# Designing a minibinder against a Pseudomonadota transposase

Target, a transposase from Pseudomonadota (possibly a single domain of it): MPKELIDDGLWLLIEPLLPARAPRNRQYAGRKPTPDRAALTGIVFVLRSGIAWNLLPQEMGCGSGTACWRRLVAWQEAGVWQRIHETLLAELRR

Starting minibinder: MNKEELVEKVIKVFSLVSKDPDFRKEAKEAIKKLIENASDEELEKILEIIDDITKRFIESNKELSPVDKAIISGGFAVILIKVLNSQ

Computed backbone of the complex, before any changes:
């Protein structure tokens, strides 16, 4: 039976590495960005399975494939993936 | 499959997105341990990801765009996550 791609333990390791997002409650408040954990889950799913981003199943609750793809790129530009690599490699050494 | 060869492939992929030579040495040791402890099924998944990245970004000998680096970096994270989940 498939388990969550990003379980709670893994999420506790990764969450502190992600950039903080300051929400802005304006007239656009009904338009929320994809939560970080959901975006990470969608990114991992697409990259592991090799499907096109627009085929990300919407029932997974990870937002659109485009939203996940944008987050992948934004996190690279922000150096987030390097911090994730370093943290996960350190965990594997322990 | 040849685990030592897989280790070298993973290191080569990681080197595409890492700038720190001292960290890459530490990553090599972690990757060796990861591959030694992985099940056959996990090794096949790692090989699939690594071979795809190698074909697209190393064998092509093309300059890497920021999007290419994001895909490689994300792919490497997927490998690390998969092995952590297998412990």
């Amino acid at each position: 039976m498939p388990k969550e791609l990003i379980d709670d333990g893994l999420w506790l390791l990764i969450e502190p590495l992600l950039p903080a997002r300051a929400p802005r409650n304006r007239q656009y408040a009904g338009r929320k960005p994809t939560p970080d954990r959901a975006a990470l889950t969608g990114i991992v799913f697409v990259l592991r399975s090799g499907i096109a981003w627009n085929l990300l199943p919407q029932e997974m609750g990870c937002g659109s494939g485009t939203a996940c793809w944008r987050r992948l790129v934004a996190w690279q530009e922000a150096g987030v993936w390097q911090r994730i690599h370093e943290t996960l490699l350190a965990e594997l050494r322990r | 499959m040849n685990k030592e060869e897989l280790v070298e492939k993973v290191i080569k992929v990681f080197s595409l997105v890492s700038k720190d030579p001292d960290f890459r040495k530490e990553a090599k040791e972690a990757i060796k341990k990861l591959i030694e402890n992985a099940s056959d099924e996990e090794l096949e998944k790692i090989l699939e990801i690594i071979d795809d990245i190698t074909k697209r970004f190393i064998e092509s000998n093309k300059e890497l765009s920021p999007v290419d680096k994001a895909i490689i970096s994300g792919g490497f994270a997927v490998i690390l996550i998969k092995v952590l989940n297998s412990q």

All structures and binding effects here are computed, and only experiments could confirm them.

1. What happens on changing the binder's Ala77 to Leu? This fourth-helix alanine rests against the target's Trp81. Predicted affinity is lower, so the starting design remains the parent. Leucine still meets Trp81, but the binder's Ala70 loses the target's Val73, suggesting that the added bulk shifts the helix.

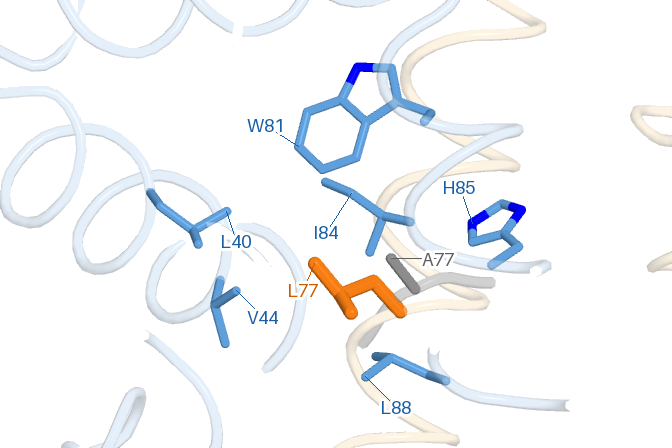
Ala77 to Leu near the target's Trp81, Ile84 and His85, with the old side chain gray, the new one orange and target residues blue. The close-ups each come from a single predicted structure, whose polar contacts are dashed; the description keeps to bonds found in a majority of the models.

2. How does the binder respond to Phe23 to Leu with Val67 to Ser? Phe23, in the second helix, lies against the target's Glu86 and Leu89, and Val67, in the fourth, against its Trp69. The pair is predicted to improve binding, and this variant becomes the parent. Leu23 keeps both contacts, while Ser67 only grazes the target's Trp69 and Val73. Leucine may fit more easily than a rigid ring, though this variant cannot separate the two changes.

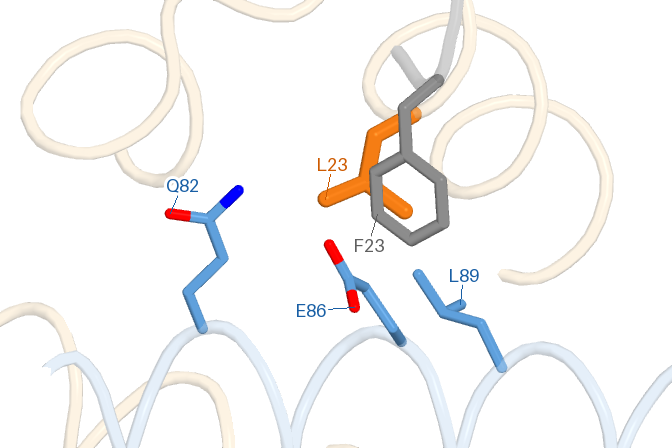
Phe23 to Leu beside the target's Gln82, Glu86 and Leu89.

3. What about Phe57 to Tyr, in the binder's third helix? The phenylalanine has no lasting contact with the target. The change is predicted to be deleterious and is dropped. Tyrosine makes no lasting contact either, so the interface offers no explanation. The hydroxyl might disturb the binder's own packing.

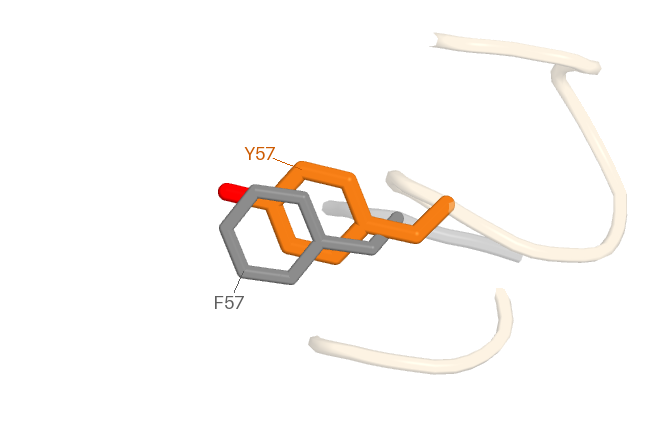
Phe57 to Tyr, with the old binder overlaid on the new pose and no target residue near enough to draw.

4. What comes of combining Phe76 to Tyr with Ala77 to Leu? These fourth-helix neighbors touch the target's His85 and Trp81, respectively. Predicted affinity is much lower, and the parent stands. Each new residue keeps its partner, but the binder's Val78 loses the target's Leu47. Two enlarged side chains may crowd this face of the helix, although tyrosine's share of the cost is unknown.

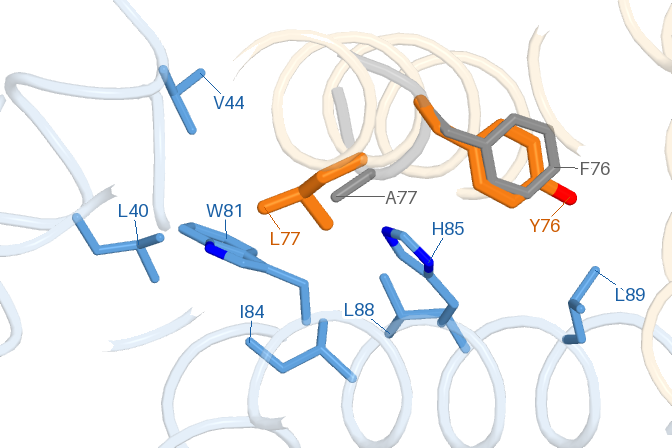
Phe76 to Tyr and Ala77 to Leu near the target's Trp81, His85 and Leu88.

5. What does Phe14 to Tyr do? This ring in the binder's first helix leans on the target's His85. The change is predicted to be beneficial and is carried forward. Tyrosine preserves the packing and adds a hydrogen bond to His85. The likely advantage is that its hydroxyl finds a polar partner without giving up the ring contact.

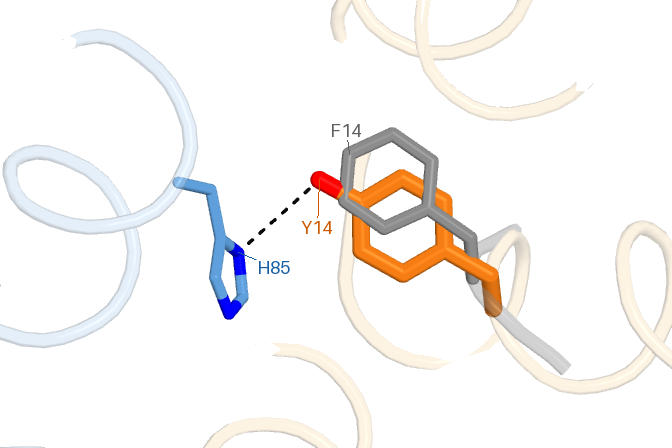
Phe14 to Tyr beside the target's His85.

6. What if the binder's Leu23 returns to Phe? The leucine sits against the target's Glu86 and Leu89. The reversal is predicted to impair binding severely, so leucine stays. Phenylalanine only brushes Glu86, and the binder's Tyr14 loses its hydrogen bond to the target's His85. The ring appears to reseat the second helix, which supports a role for leucine in variant 2's gain.

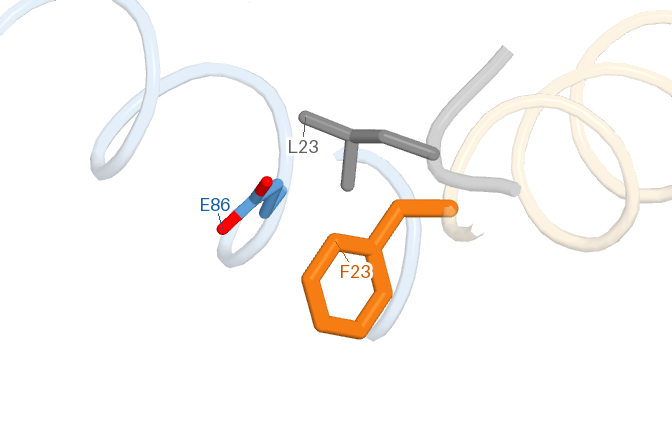
Leu23 to Phe near the target's Glu86, with the old binder overlaid on the new pose.

7. How does Ala70 to Glu fare? This fourth-helix alanine nestles among the target's Leu72, Val73 and Gln76. Predicted affinity is far lower, and the parent is kept. No reliable bound arrangement emerges, so the new contacts are unknown. A longer, charged side chain plausibly cannot fit this close, largely nonpolar spot.

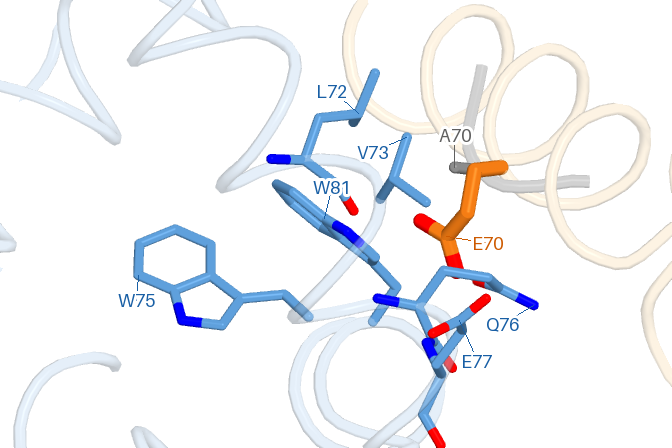
Ala70 to Glu near the target's Leu72, Val73 and Gln76, with the variant overlaid on the parent's pose.

8. What is the effect of Pro66 to Asn? The proline, early in the binder's fourth helix, only skims the target's Gln76 and Glu77. The change is predicted to be neutral and is not adopted. Asparagine lies against Gln76 and hydrogen bonds to the backbone of the target's Val73. That bond may merely replace one previously made with water.

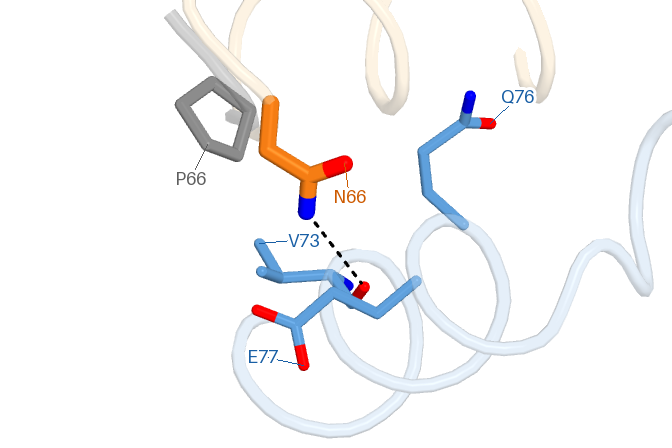
Pro66 to Asn beside the target's Val73, Gln76 and Glu77.

9. What follows from Leu23 to Lys? The binder's leucine contacts the target's Glu86 and Leu89. Predicted affinity is about the same, and the parent keeps leucine. Lysine lies along Glu86 without forming a salt bridge. The binder's Tyr14 loses its hydrogen bond to the target's His85, but both it and the binder's Ala27 pick up Leu89. These contacts may compensate, with lysine's flexible chain partly standing in for leucine.

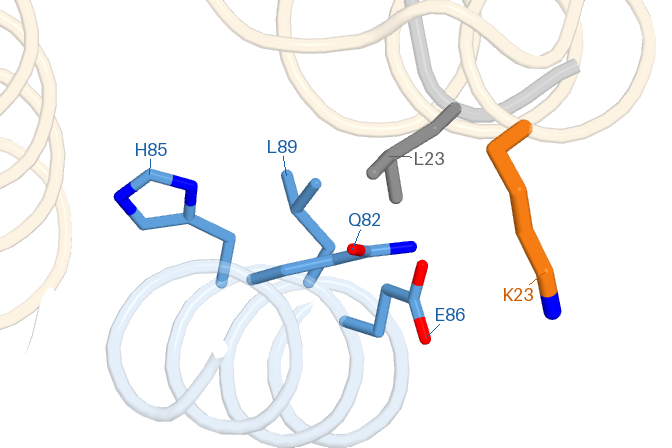
Leu23 to Lys near the target's His85, Glu86 and Leu89.

10. Where does Leu80 to Asp lead? This fourth-helix leucine fits against the target's His85, Leu88 and Leu89. It is predicted to be strongly deleterious and is set aside. Aspartate hydrogen bonds to His85 and touches the target's Leu88 and Leu92, while the binder's Tyr14 loses its own bond to His85. One hydrogen bond probably cannot repay the cost of burying a charge among leucines.

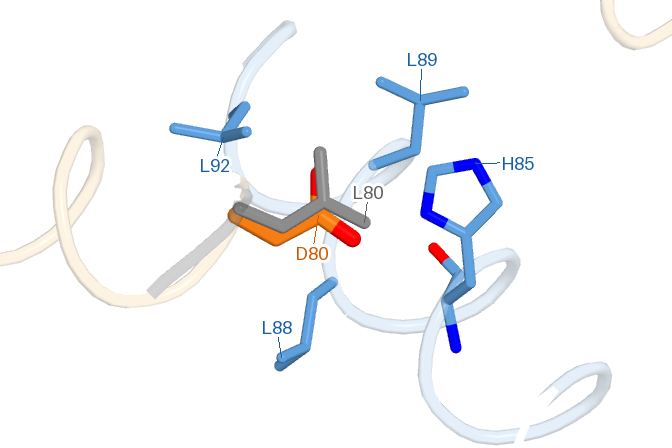
Leu80 to Asp among the target's His85, Leu88, Leu89 and Leu92.

11. What happens with Glu26 to Arg plus Ala27 to Arg, in the binder's second helix? Glu26 touches the target's Leu89 and forms a salt bridge with its Arg93, while Ala27 barely reaches Leu89. Predicted affinity is much lower, and neither change is kept. Arg27 gains a salt bridge to the target's Glu86, but Arg26 has no stable contact, and the bond from the binder's Tyr14 to the target's His85 disappears. The new charge pair apparently cannot offset these losses.

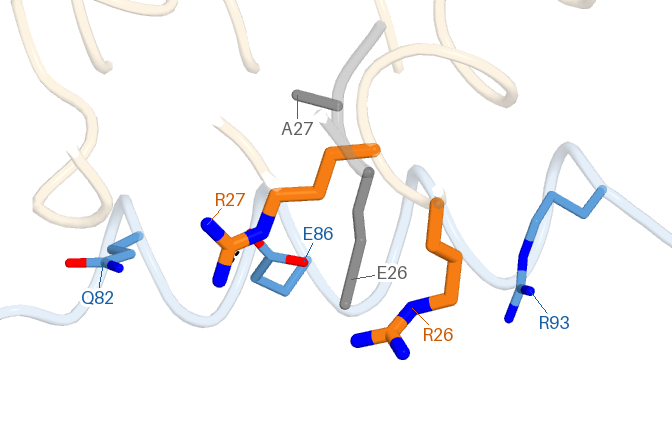
Glu26 to Arg and Ala27 to Arg near the target's Glu86 and Arg93, with the old binder overlaid on the new pose.

12. How does the fourth helix take Ile71 to Tyr with Phe76 to Arg? Ile71 lightly touches the target's Leu47 and Leu72, and Phe76 rests on its His85. Together the changes are predicted to impair binding greatly, leaving the parent in place. Tyr71 settles against Leu47, while Arg76 leaves His85 and hydrogen bonds to the target's Gln82. Losing the ring contact may be costly, but either change could be responsible.

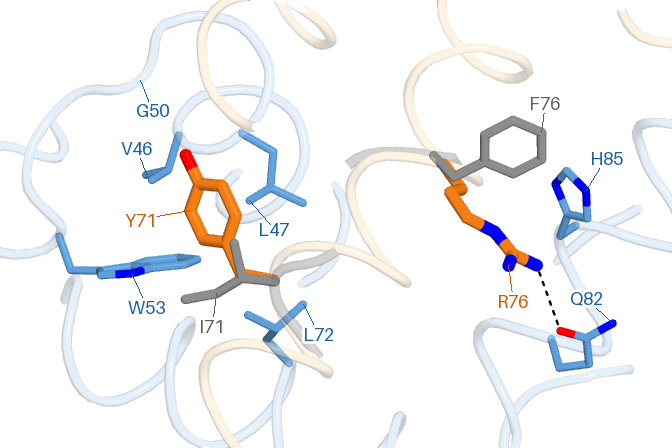
Ile71 to Tyr and Phe76 to Arg near the target's Leu47, Leu72, Gln82 and His85.

13. What does Ala70 to Arg bring? The binder's alanine sits close against the target's Leu72, Val73 and Gln76. Predicted affinity is far lower, so alanine stays. As with glutamate, the complex cannot be modelled with confidence. Since both charges fare poorly, the likely problem is size or the burial of any charge.

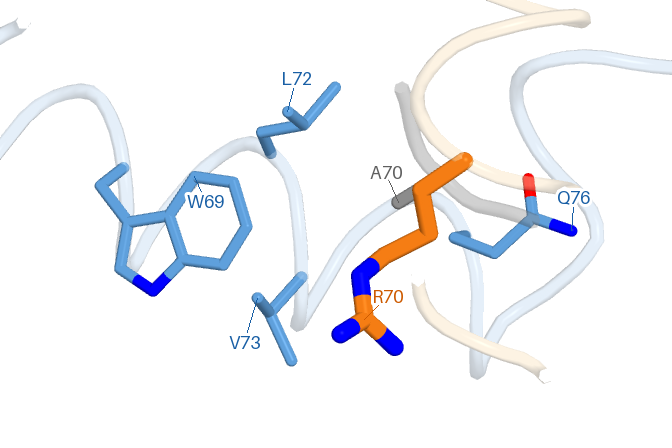
Ala70 to Arg near the target's Trp69, Leu72, Val73 and Gln76.

14. What results from Tyr14 to Thr together with Phe76 to His? Both binder rings press on the target's His85, and Tyr14 also hydrogen bonds to it. The combination is predicted to be highly deleterious and is discarded. His76 still meets His85, but Thr14 makes no persistent contact with the target. Threonine is probably too short, though the more polar ring at 76 may also contribute.

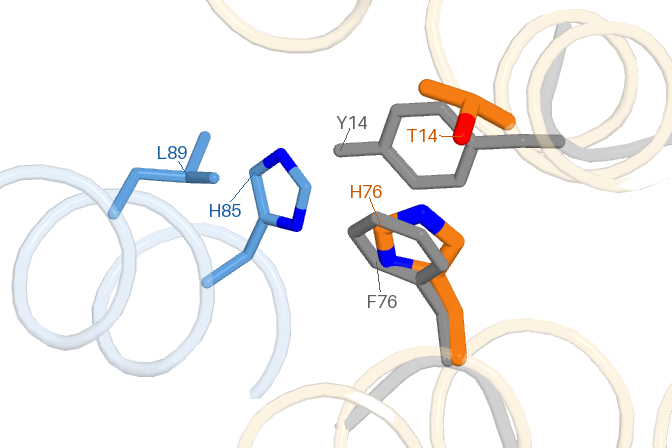
Tyr14 to Thr and Phe76 to His near the target's His85 and Leu89.

15. And Tyr14 to His with Leu23 to Ile? In the parent, Tyr14 packs and hydrogen bonds with the target's His85, and Leu23 touches its Glu86 and Leu89. Predicted affinity is lower, and the parent carries on. His14 only grazes His85 and Leu89, while Ile23 keeps just Glu86. Histidine's shorter reach could explain the decline, but isoleucine's different branching cannot be ruled out.

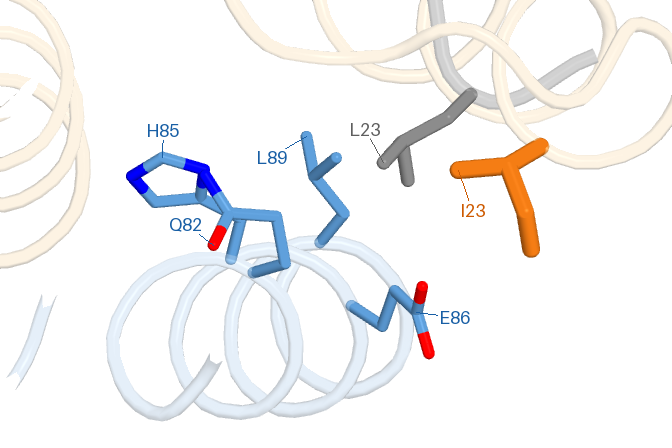
Leu23 to Ile, one of the two changes, near the target's His85, Glu86 and Leu89.

16. What does Glu26 to Lys do? The binder's glutamate lies against the target's Leu89 and pairs with its Arg93. The change is predicted to impair binding and is not retained. Lysine hardly touches Leu89, the salt bridge is gone, and the binder's Tyr14 loses its bond to the target's His85. Together with variant 11, this suggests that a positive charge is poorly suited to facing Arg93.

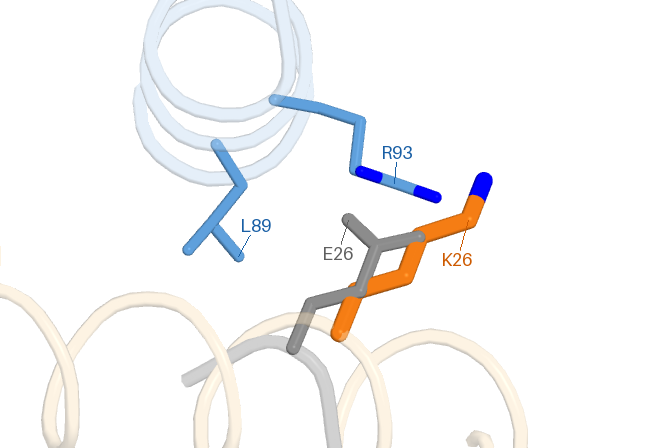
Glu26 to Lys near the target's Leu89 and Arg93.

17. How do Ala70 to Leu and Ala77 to Gln work together? The binder's Ala70 meets the target's Leu72, Val73 and Gln76, and Ala77 meets its Trp81. Predicted affinity is much lower, so both alanines remain. No dependable pose is found from which to read contacts. Neither new residue is charged, which points to crowding, although their separate effects are unknown.

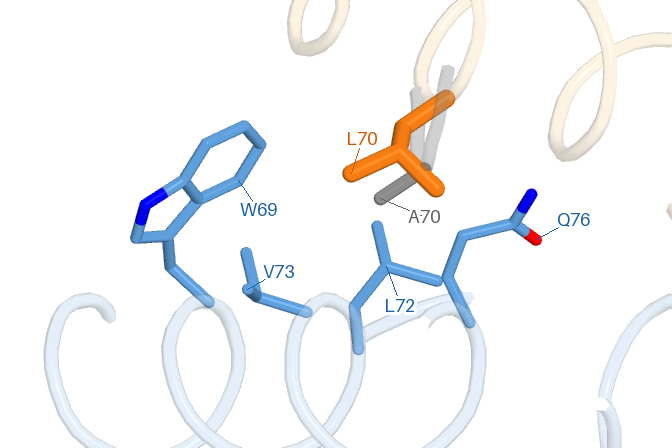
Ala70 to Leu, one of the two changes, near the target's Trp69, Leu72, Val73 and Gln76.

18. What comes of Ser18 to Gln with Pro66 to Leu? Ser18, in a binder loop, has no regular contact with the target, and Pro66 skims the target's Gln76 and Glu77. The pair is predicted to be beneficial, and both changes are kept. Gln18 hydrogen bonds to the target's Gln82, and Leu66 spreads across its Val73, Gln76 and Glu77, though the binder's Leu23 loses the target's Leu89. The longer side chains seem to extend the interface, but neither can be credited alone.

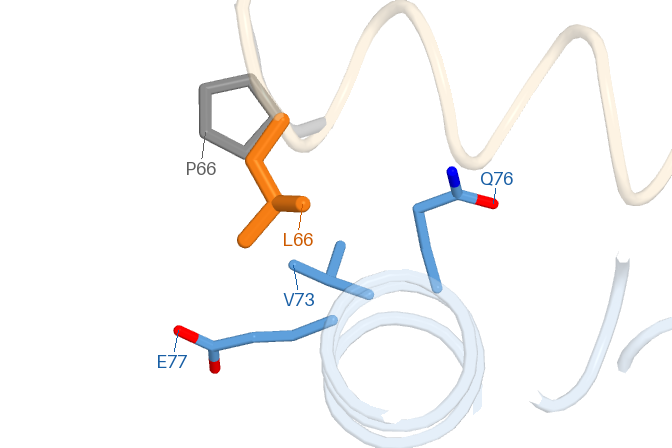
Pro66 to Leu, one of the two changes, against the target's Val73, Gln76 and Glu77.

Variant 18 is the best design overall, with a confidently modelled interface and far higher predicted affinity than the start. It carries Phe14 to Tyr, Ser18 to Gln, Phe23 to Leu, Pro66 to Leu and Val67 to Ser.

Final minibinder: MNKEELVEKVIKVYSLVQKDPDLRKEAKEAIKKLIENASDEELEKILEIIDDITKRFIESNKELSLSDKAIISGGFAVILIKVLNSQ

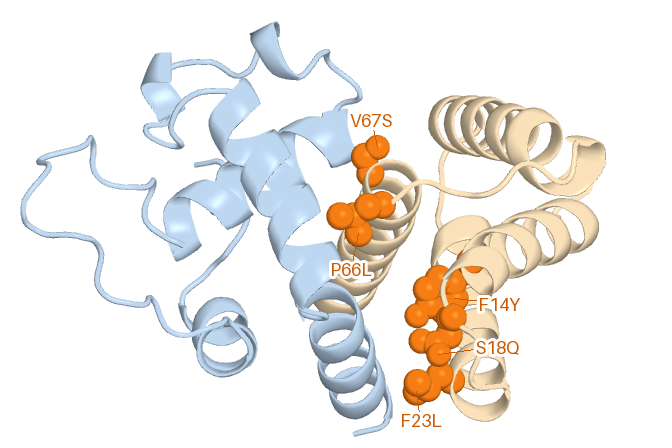
The whole final complex, with the target pale blue, the binder pale orange and the side chains that differ from the start as orange spheres.

What does this target want from a binder? The predictions favor a close-fitting, mostly nonpolar fourth helix. They prefer small alanines at binder position 70, against the target's Leu72, Val73 and Gln76, and at 77, against its Trp81. Binder position 80 suits leucine, beside the target's His85, Leu88 and Leu89. The binder's Ser73, Val78, Ile81 and Leu84 also line the interface, but their preferences are untested.

Around the target's His85, the predictions favor tyrosine at binder position 14 and, less certainly, phenylalanine at 76. Binder position 26 suits glutamate, opposite the target's Arg93, and 23 accepts leucine or lysine beside its Glu86. Gln18 with Leu66 is a favorable pair in the binder, while Ser67 is supported only in company with Leu23.

The predictions argue against bulk at binder positions 70 and 77, aspartate at 80, a positive charge at 26, phenylalanine at 23 and tyrosine at 57. They favor a new hydrogen bond or salt bridge only where the surrounding fit is largely preserved.